Scientist: The target is a winged helix-turn-helix domain-containing protein from unclassified Polynucleobacter: MQKNNRTSLGGGPLLNYARIFRVLGQESRLEVLNLIYLSGEDGIKPKEIIGKLGVDGGTLHFHLDRLRAFNLIVTKAGDPRGIYYPNNSALMELAGFFAPIQAEDKRDIALAA

The starting antibody Fv, numbered sequentially along each chain, is: VH: EVQLQESGPSLVKPSQTLSLTCSVTGDSITSSSASWIRKFPGNKLEYMGYINRSGGTYYHPSLKSRISITRDTSKNQYYLQLNSVTTEDTATYYCARRTFEYWGQGTSVTVSS VL: DIVLTQSPATLSVTPGDSVSLSCRASQSIYDYLHWYQQKSHESPRLLIKYADELESGIPSRFSGSGSGTDFTLSINSVETEDFGMYFCQQNYSRSNTFGGGTKLEIK

Backbone model:
């Protein structure tokens, strides 16, 4: 999915990555994200997250709002139950940002420069 | 089958430090969070603070200058320390899971000269 | 801090009566409101979580309702074992707070 985002030095995805890392740079929010990703396709409700972490409701919803605003988690349209799911394509994009640069990618970077 | 039990002195003199222990059986405290709560004469409950799974703490602002909540995972125990006590600290002290489904039986503490 | 105001302070009833206990929050706490029973010389016992979810092992004569700022605990046909203190508690904020309690006593 993320073919050349790492090669863009002029803006775009790099600025977004910096904002994502700032969002993820809080331990309690990262714990929330981890629980949602471990829940997989079943998803997880806020009250179950509270049961596991003991975080208060207001703090949890603040974290969920931030995580959702950066597309790190999703809800299903039309489902009033408030179940949160991983956004696996976002996780794969982040993993790609840190992946070692391959020989093919190095050629792409050199040509764009 | 999780059980919490408070222990410590029943009488403390003003200006001294109150130290209480919460012993946990039936579960490891490395995977859970705990709160300390006290009940004053007259049945008023006060939330004092918590310690989370990572060892991070939160203290109610009215107590923040005097309170310390710690744990020893090898002994499976939580600890409450309240400095510079006055007669207004006379209460029954409880430890509980942060989600409040499991409470200790409580320990009565009188602060008196 | 979010203030929880319970009313009435004392409720005197005969076994078999049905009763309602009120808890009002000073700001919206959505449904992050929980109810406890505490009898003399015992720990609090969780009855209802999240305004209306009956805790496992609690008799079905207990029920809860409300959201936002106004919450109610209902006991349908009070039994002699139900007399004692009832507290509401919110965990919407990190500074959890409890209500002042309602004493349910025999008339």
């Amino acid at each position: 999915m993320q073919k050349n985002n790492r090669t863009s030095l002029g803006g775009g995805p790099l600025l977004n990555y910096a904002r994502i890392f700032r969002v993820l740079g809080q331990e309690s929010r990262l714990e929330v994200l981890n629980l949602i990703y471990l829940s997989g396709e079943d998803g997880i409700k806020p009250k179950e997250i509270i049961g596991k972490l003991g975080v208060d409701g207001g703090t949890l919803h603040f974290h969920l709002d931030r995580l959702r605003a950066f597309n790190l988690i999703v809800t299903k349209a039309g489902d009033p139950r408030g179940i949160y799911y991983p956004n696996n394509s976002a996780l794969m994009e982040l993993a790609g940002f840190f992946a070692p640069i391959q020989a093919e990618d190095k050629r792409d970077i050199a040509l764009a420069a | 089958e999780v059980q919490l039990q408070e222990s410590g002195p029943s009488l403390v003199k003003p200006s001294q430090t109150l130290s209480l222990t919460c012993s946990v059986t039936g579960d490891s405290i490395t995977s859970s969070s705990a709160s300390w709560i006290r009940k004053f004469p007259g049945n008023k409950l006060e939330y004092m603070g918590y310690i989370n799974r990572s060892g991070g703490t939160y203290y109610h602002p009215s107590l923040k200058s005097r309170i310390s909540i710690t744990r020893d995972t090898s002994k499976n125990q939580y600890y409450l320390q309240l400095n510079s006590v006055t007669t207004e600290d006379t209460a029954t002290y409880y430890c509980a899971r942060r989600t409040f489904e499991y409470w200790g039986q409580g320990t009565s503490v009188t602060v008196s000269s | 801090d979010i203030v929880l105001t319970q009313s009435p302070a004392t409720l005197s009833v005969t076994p078999g009566d049905s009763v309602s206990l009120s808890c009002r929050a000073s700001q919206s706490i959505y449904d992050y409101l929980h109810w406890y029973q505490q009898k003399s010389h015992e720990s609090p016992r969780l009855l209802i979580k999240y305004a209306d979810e009956l805790e496992s092992g609690i008799p079905s004569r207990f029920s809860g309702s409300g959201s936002g700022t106004d919450f109610t605990l209902s006991i349908n046909s009070v039994e002699t074992e139900d007399f004692g203190m009832y507290f509401c508690q919110q965990n919407y904020s990190r500074s959890n707070t409890f209500g002042g309690g309602t004493k349910l006593e025999i008339k």

Colleague: All structures and binding effects here are computed predictions, not measurements.

Scientist: Categorise the first trial, L:S93A in the light chain's CDR-L3: affinity-enhancing, affinity-reducing or affinity-neutral?

Colleague: Predicted to be affinity-reducing. The swap removes a hydroxyl, but neither version has a reliable placement on the target, so contacts cannot explain the drop. The starting design remains our baseline, the best so far.

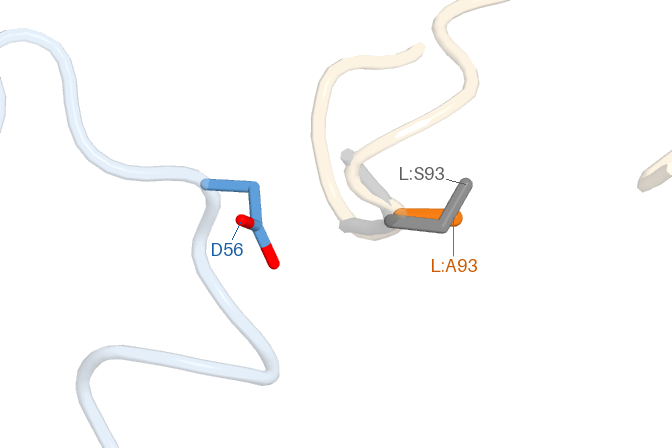
L:S93A with target Asp56, with the old side chain gray, the new one orange and target residues blue. In every panel, a dashed line is a polar contact in that particular model; some don't hold up in repeat predictions, and the text doesn't count them.

Scientist: Are H:R98N and H:T99A in the heavy chain's CDR-H3, together with L:R94G in CDR-L3, predicted to improve on the baseline?

Colleague: No, a step backward. Two positive charges and a hydroxyl go at once, and the binding mode stays uncertain, so no single swap can be blamed.

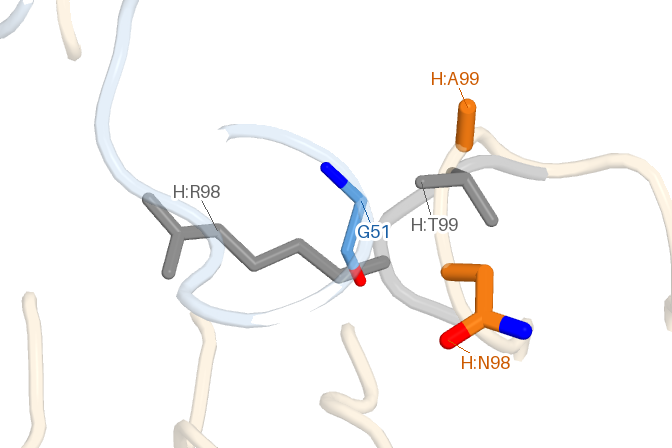
H:R98N and H:T99A with target Gly51, the old binder laid onto the new pose.

Scientist: Any binding benefit from L:R94S?

Colleague: None. It's a predicted liability. A long, charged side chain becomes short and polar, with no dependable contacts to show why that hurts.

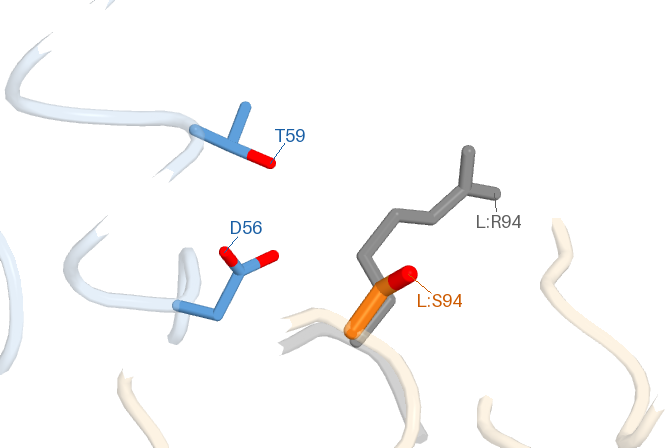
L:R94S with target Asp56 and Thr59.

Scientist: How would you categorise H:R98N alone?

Colleague: As reducing predicted affinity. Trading arginine for a shorter, neutral amide is unfavorable by itself, though the interface remains unresolved.

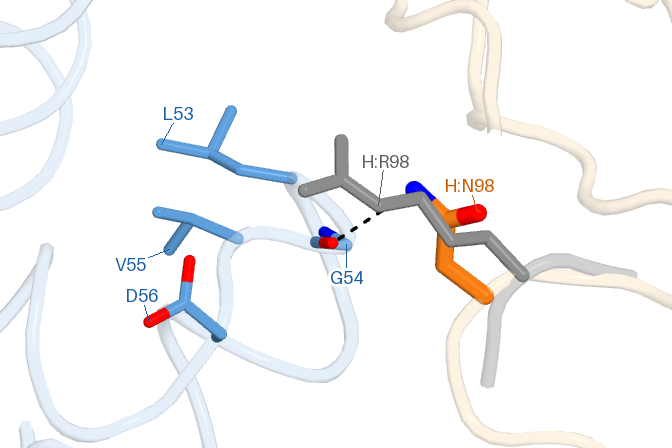
H:R98N with target Leu53 through Asp56.

Scientist: Is L:E53Q, in CDR-L2, expected to beat the baseline?

Colleague: No, it falls behind. Glutamine keeps glutamate's shape without its negative charge, so the charge may matter, but there is no trustworthy pose to check.

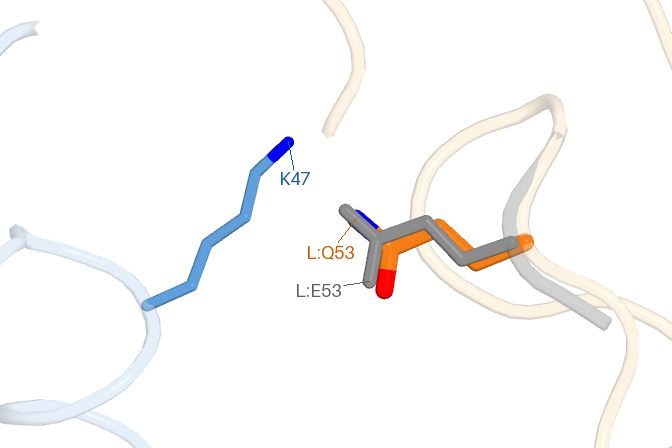
L:E53Q with target Lys47.

Scientist: Any benefit from H:S33A, in CDR-H1?

Colleague: None, modelled binding worsens. The serine hydroxyl is lost, and the docking is too uncertain to say what it does.

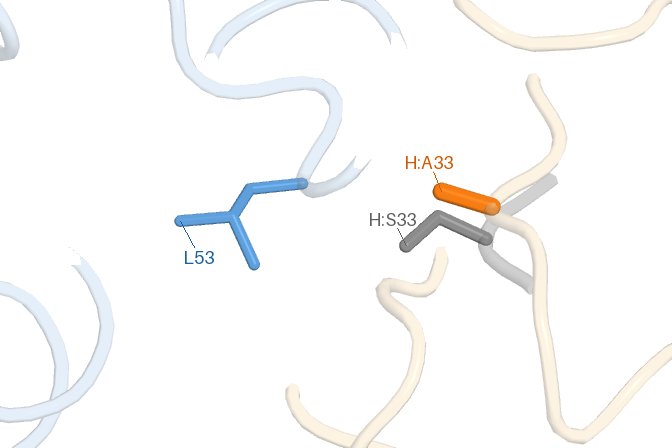
H:S33A with target Leu53.

Scientist: Which category does L:R94M fall into?

Colleague: Affinity-reducing, by prediction. Methionine is long and flexible like arginine, but uncharged. Length alone seems insufficient, although no settled contacts support that reading.

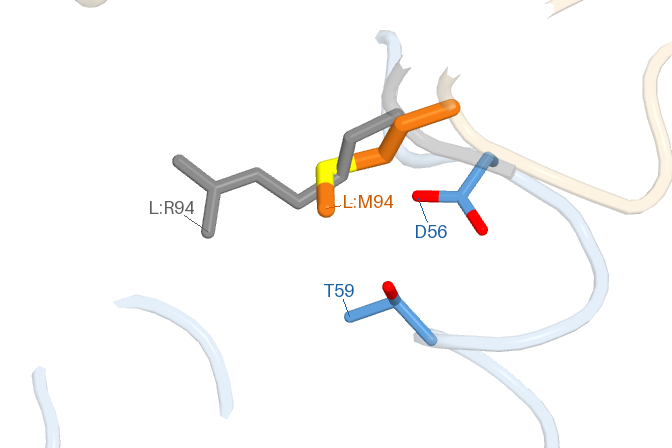
L:R94M with target Asp56 and Thr59.

Scientist: Is L:R94F a predicted improvement?

Colleague: No, a setback. An aromatic ring also leaves the complex poorly defined. Serine, methionine and phenylalanine all trail arginine here, and the baseline is still the starting design.

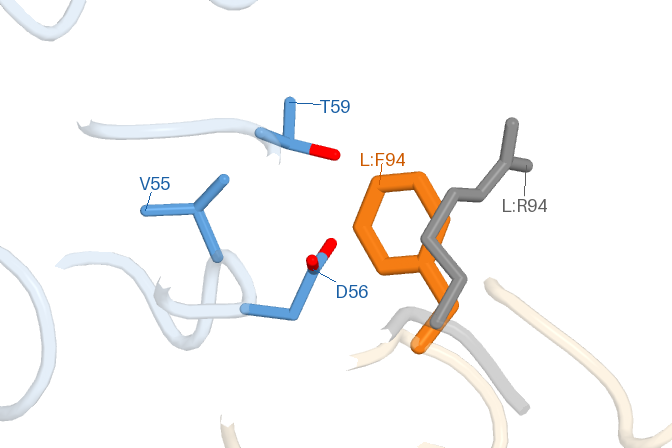
L:R94F with target Val55, Asp56 and Thr59.

Scientist: Any benefit from combining H:A34W in CDR-H1, H:R53I in CDR-H2 and L:S93A?

Colleague: Yes, a large predicted benefit, and all three swaps enter the baseline. The antibody now has a well-defined pose. H:Ile53 rests against target Lys52 and Leu53, and forms a backbone-to-backbone hydrogen bond with that lysine. Isoleucine plausibly suits the leucine and the lysine's hydrocarbon stem, whereas arginine would bring like charges together.

H:Trp34 makes no consistent target contact, and L:Ala93, unfavorable alone in the first trial, only grazes target Asp56. Indirect effects on loop shape are possible, so the credit belongs to the combination.

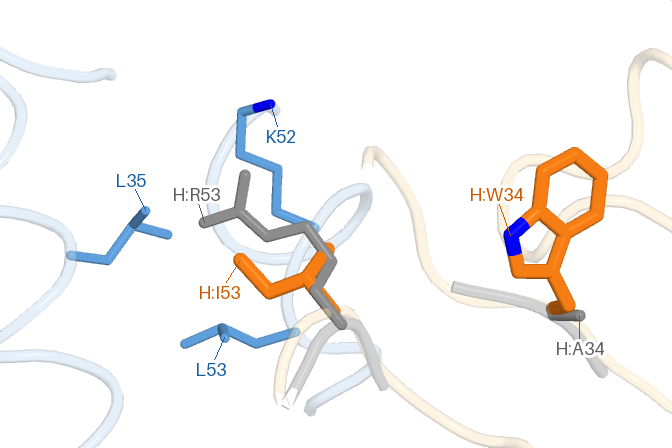
H:R53I and H:A34W with target Leu35, Lys52 and Leu53, the old binder laid onto the new pose.

Scientist: Against that baseline, categorise H:S33T.

Colleague: Predicted to be affinity-reducing. H:Ser33 pairs its backbone with that of target Gly51 and hydrogen-bonds to the backbones of target Lys52 and Gly54. Threonine keeps these, adds a bond to the backbone of target Leu53, and presses against target Gly54.

Elsewhere, however, hydrogen bonds disappear between H:Tyr50 and target Val55, H:Asn52 and target Glu31, and H:Ile53 and target Lys52. The extra methyl may shift the fit, buying local contacts at CDR-H2's expense.

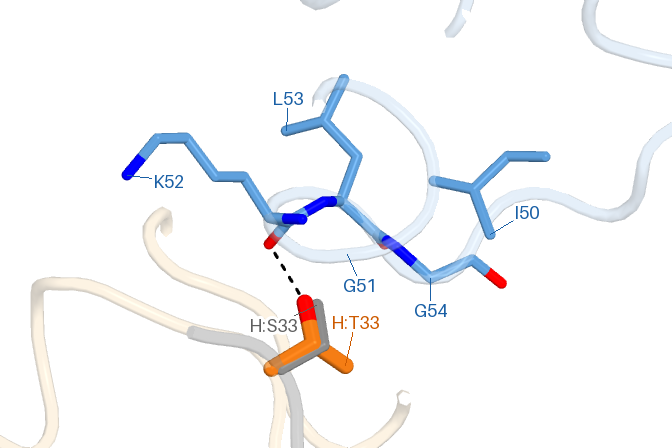
H:S33T with target Ile50 through Gly54.

Scientist: Are H:S31I, H:N52I and H:R98P together, one in each heavy-chain CDR, expected to be an improvement?

Colleague: No, a large step backward, and the pose becomes unreliable. In the baseline, the backbone of H:Ser31 hydrogen-bonds to target Lys52. H:Asn52 bonds to target Glu31 and the backbone of target Leu53, while H:Arg98 lies against target Gly54 and bonds to its backbone.

Isoleucine and proline side chains cannot form hydrogen bonds, and proline also restricts the loop. Either effect could contribute, but this trial cannot separate the swaps.

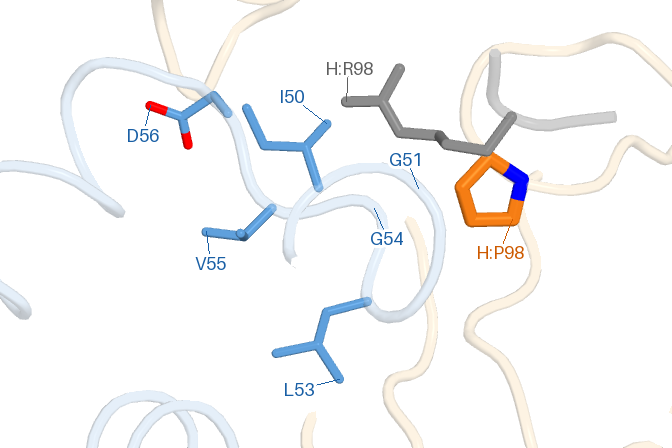
H:R98P with target Ile50, Gly51 and Leu53 through Asp56.

Scientist: Any binding benefit from L:Y32T, in CDR-L1?

Colleague: None. It's a severe predicted liability. L:Tyr32 nestles against target Ile50, Gly57 and His61, and hydrogen-bonds to the histidine. With threonine, the antibody has no clear placement. Threonine retains a hydroxyl, but probably lacks the reach and broad face of the ring.

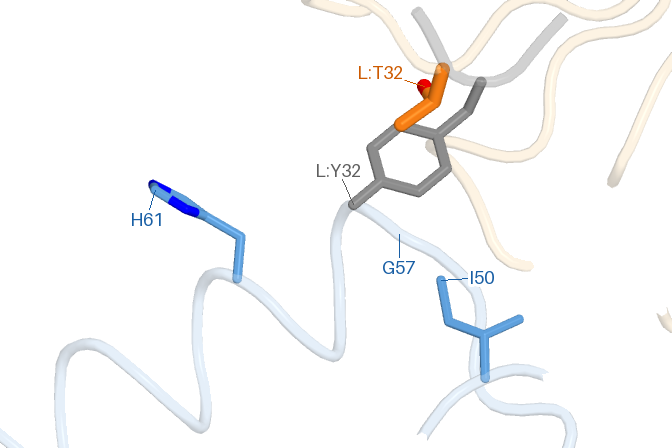
L:Y32T with target Ile50, Gly57 and His61.

Scientist: Categorise H:S33A on the current baseline.

Colleague: Affinity-enhancing in the prediction, so it is carried forward. Alanine keeps the backbone bond to target Gly51 but gives up serine's bonds to target Lys52 and Gly54. The bond from H:Tyr50 to target Val55 also goes.

Those losses don't explain a gain. Perhaps a small nonpolar group fits more easily, or avoids the cost of stripping water from a hydroxyl. The same swap is unfavorable in the starting design, so its value depends on the surrounding sequence.

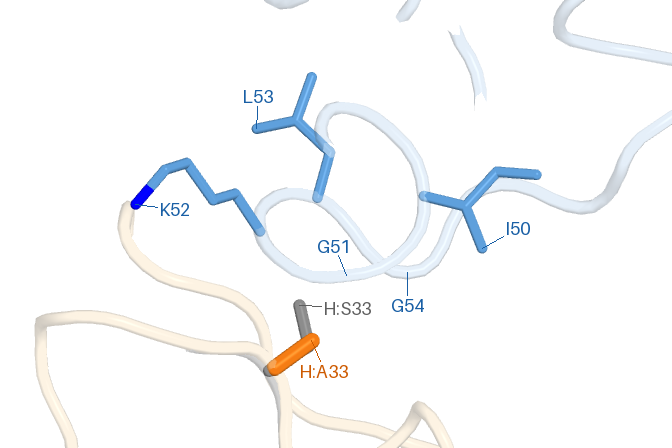
H:S33A with target Ile50 through Gly54.

Scientist: Is L:R94N predicted to improve on this baseline?

Colleague: No, roughly equal, so arginine stays. Both residues sit against target Asp56, which suggests that this contact needs no positive charge. The earlier losses at this position involve other side chains and the starting background, so they aren't directly comparable.

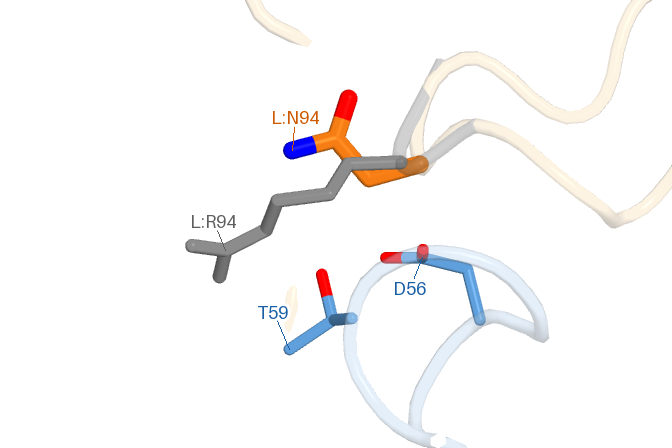
L:R94N with target Asp56 and Thr59.

Scientist: Any benefit from H:A33M?

Colleague: None. Predicted binding suffers badly, and the pose is no longer dependable. The backbone bond between H:Ala33 and target Gly51 holds the chains close, probably leaving too little room for methionine. That fits alanine beating serine, and serine beating threonine, in this binding mode.

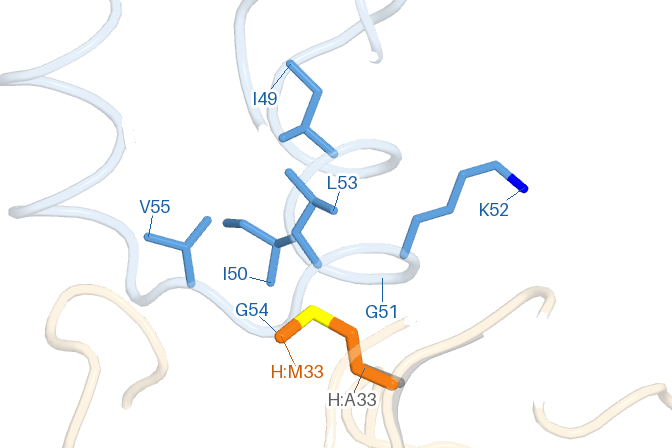
H:A33M with target Ile49 through Val55, the variant laid onto the earlier design's pose.

Scientist: Is H:S54F, in CDR-H2, affinity-enhancing, reducing or neutral?

Colleague: Predicted to be affinity-enhancing, and it joins the baseline. Serine only brushes target Glu31, whereas phenylalanine spreads across target Glu31, Asn34, Leu35, Leu38 and Leu53. Covering those leucines with a hydrophobic ring probably drives the gain. H:Tyr50 also gains contact with target Leu53 and recovers its bond to the backbone of target Val55.

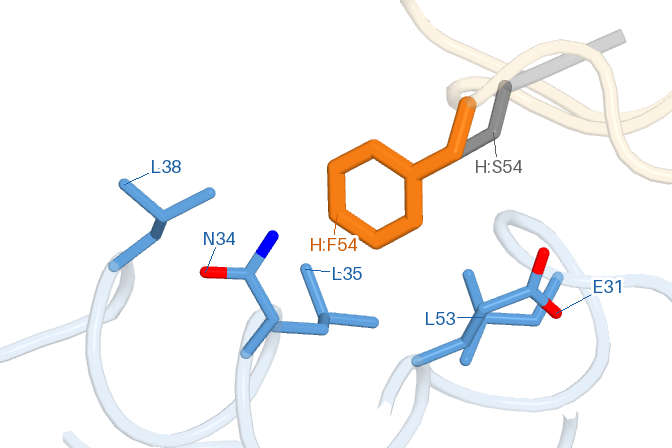
H:S54F with target Glu31, Asn34, Leu35, Leu38 and Leu53.

Scientist: Which design is best overall?

Colleague: The one carrying H:S33A, H:A34W, H:R53I, H:S54F and L:S93A. It has a confidently modelled interface and is predicted to bind far better than the start: VH: EVQLQESGPSLVKPSQTLSLTCSVTGDSITSSAWSWIRKFPGNKLEYMGYINIFGGTYYHPSLKSRISITRDTSKNQYYLQLNSVTTEDTATYYCARRTFEYWGQGTSVTVSS VL: DIVLTQSPATLSVTPGDSVSLSCRASQSIYDYLHWYQQKSHESPRLLIKYADELESGIPSRFSGSGSGTDFTLSINSVETEDFGMYFCQQNYARSNTFGGGTKLEIK

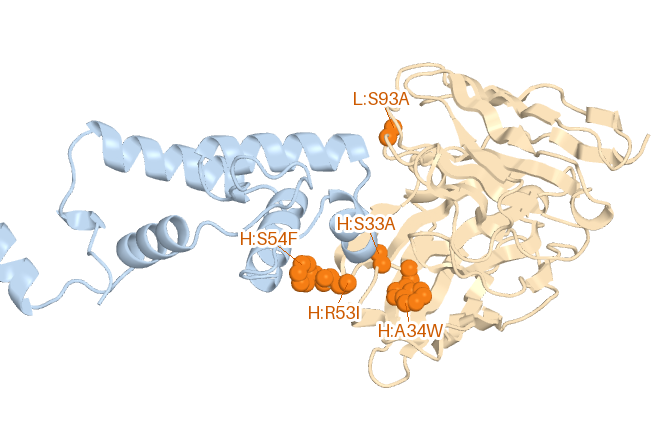
The whole final complex, target pale blue and binder pale orange, with side chains that differ from the start as orange spheres.

Scientist: What does this target want from a binder?

Colleague: The predictions favor a close fit around the helix end and loop spanning target Gly51 to Asp56. That means a small alanine at H:33, with H:Tyr50, H:Asn52 and H:Arg98 offering hydrogen bonds to the target's backbone. Beside them, they favor hydrophobic cover for the target's leucines from H:Phe54 and H:Ile53, although the isoleucine's benefit is seen only together with H:Trp34 and L:Ala93.

On the light chain, they favor the aromatic L:Tyr32 against target Ile50, Gly57 and His61. In the final model, the acidic L:Asp31 and L:Glu53 form salt bridges with target Lys47, while L:Asn91 and L:Tyr92 pair backbones with target Gly57 and Gly58. L:94 accepts arginine or asparagine beside target Asp56.

They disfavor bulk or branching at H:33, shrinking L:Tyr32 to threonine, and replacing the heavy chain's polar contact residues with nonpolar ones all at once. An added hydrogen bond is no predicted bargain when neighboring ones are lost.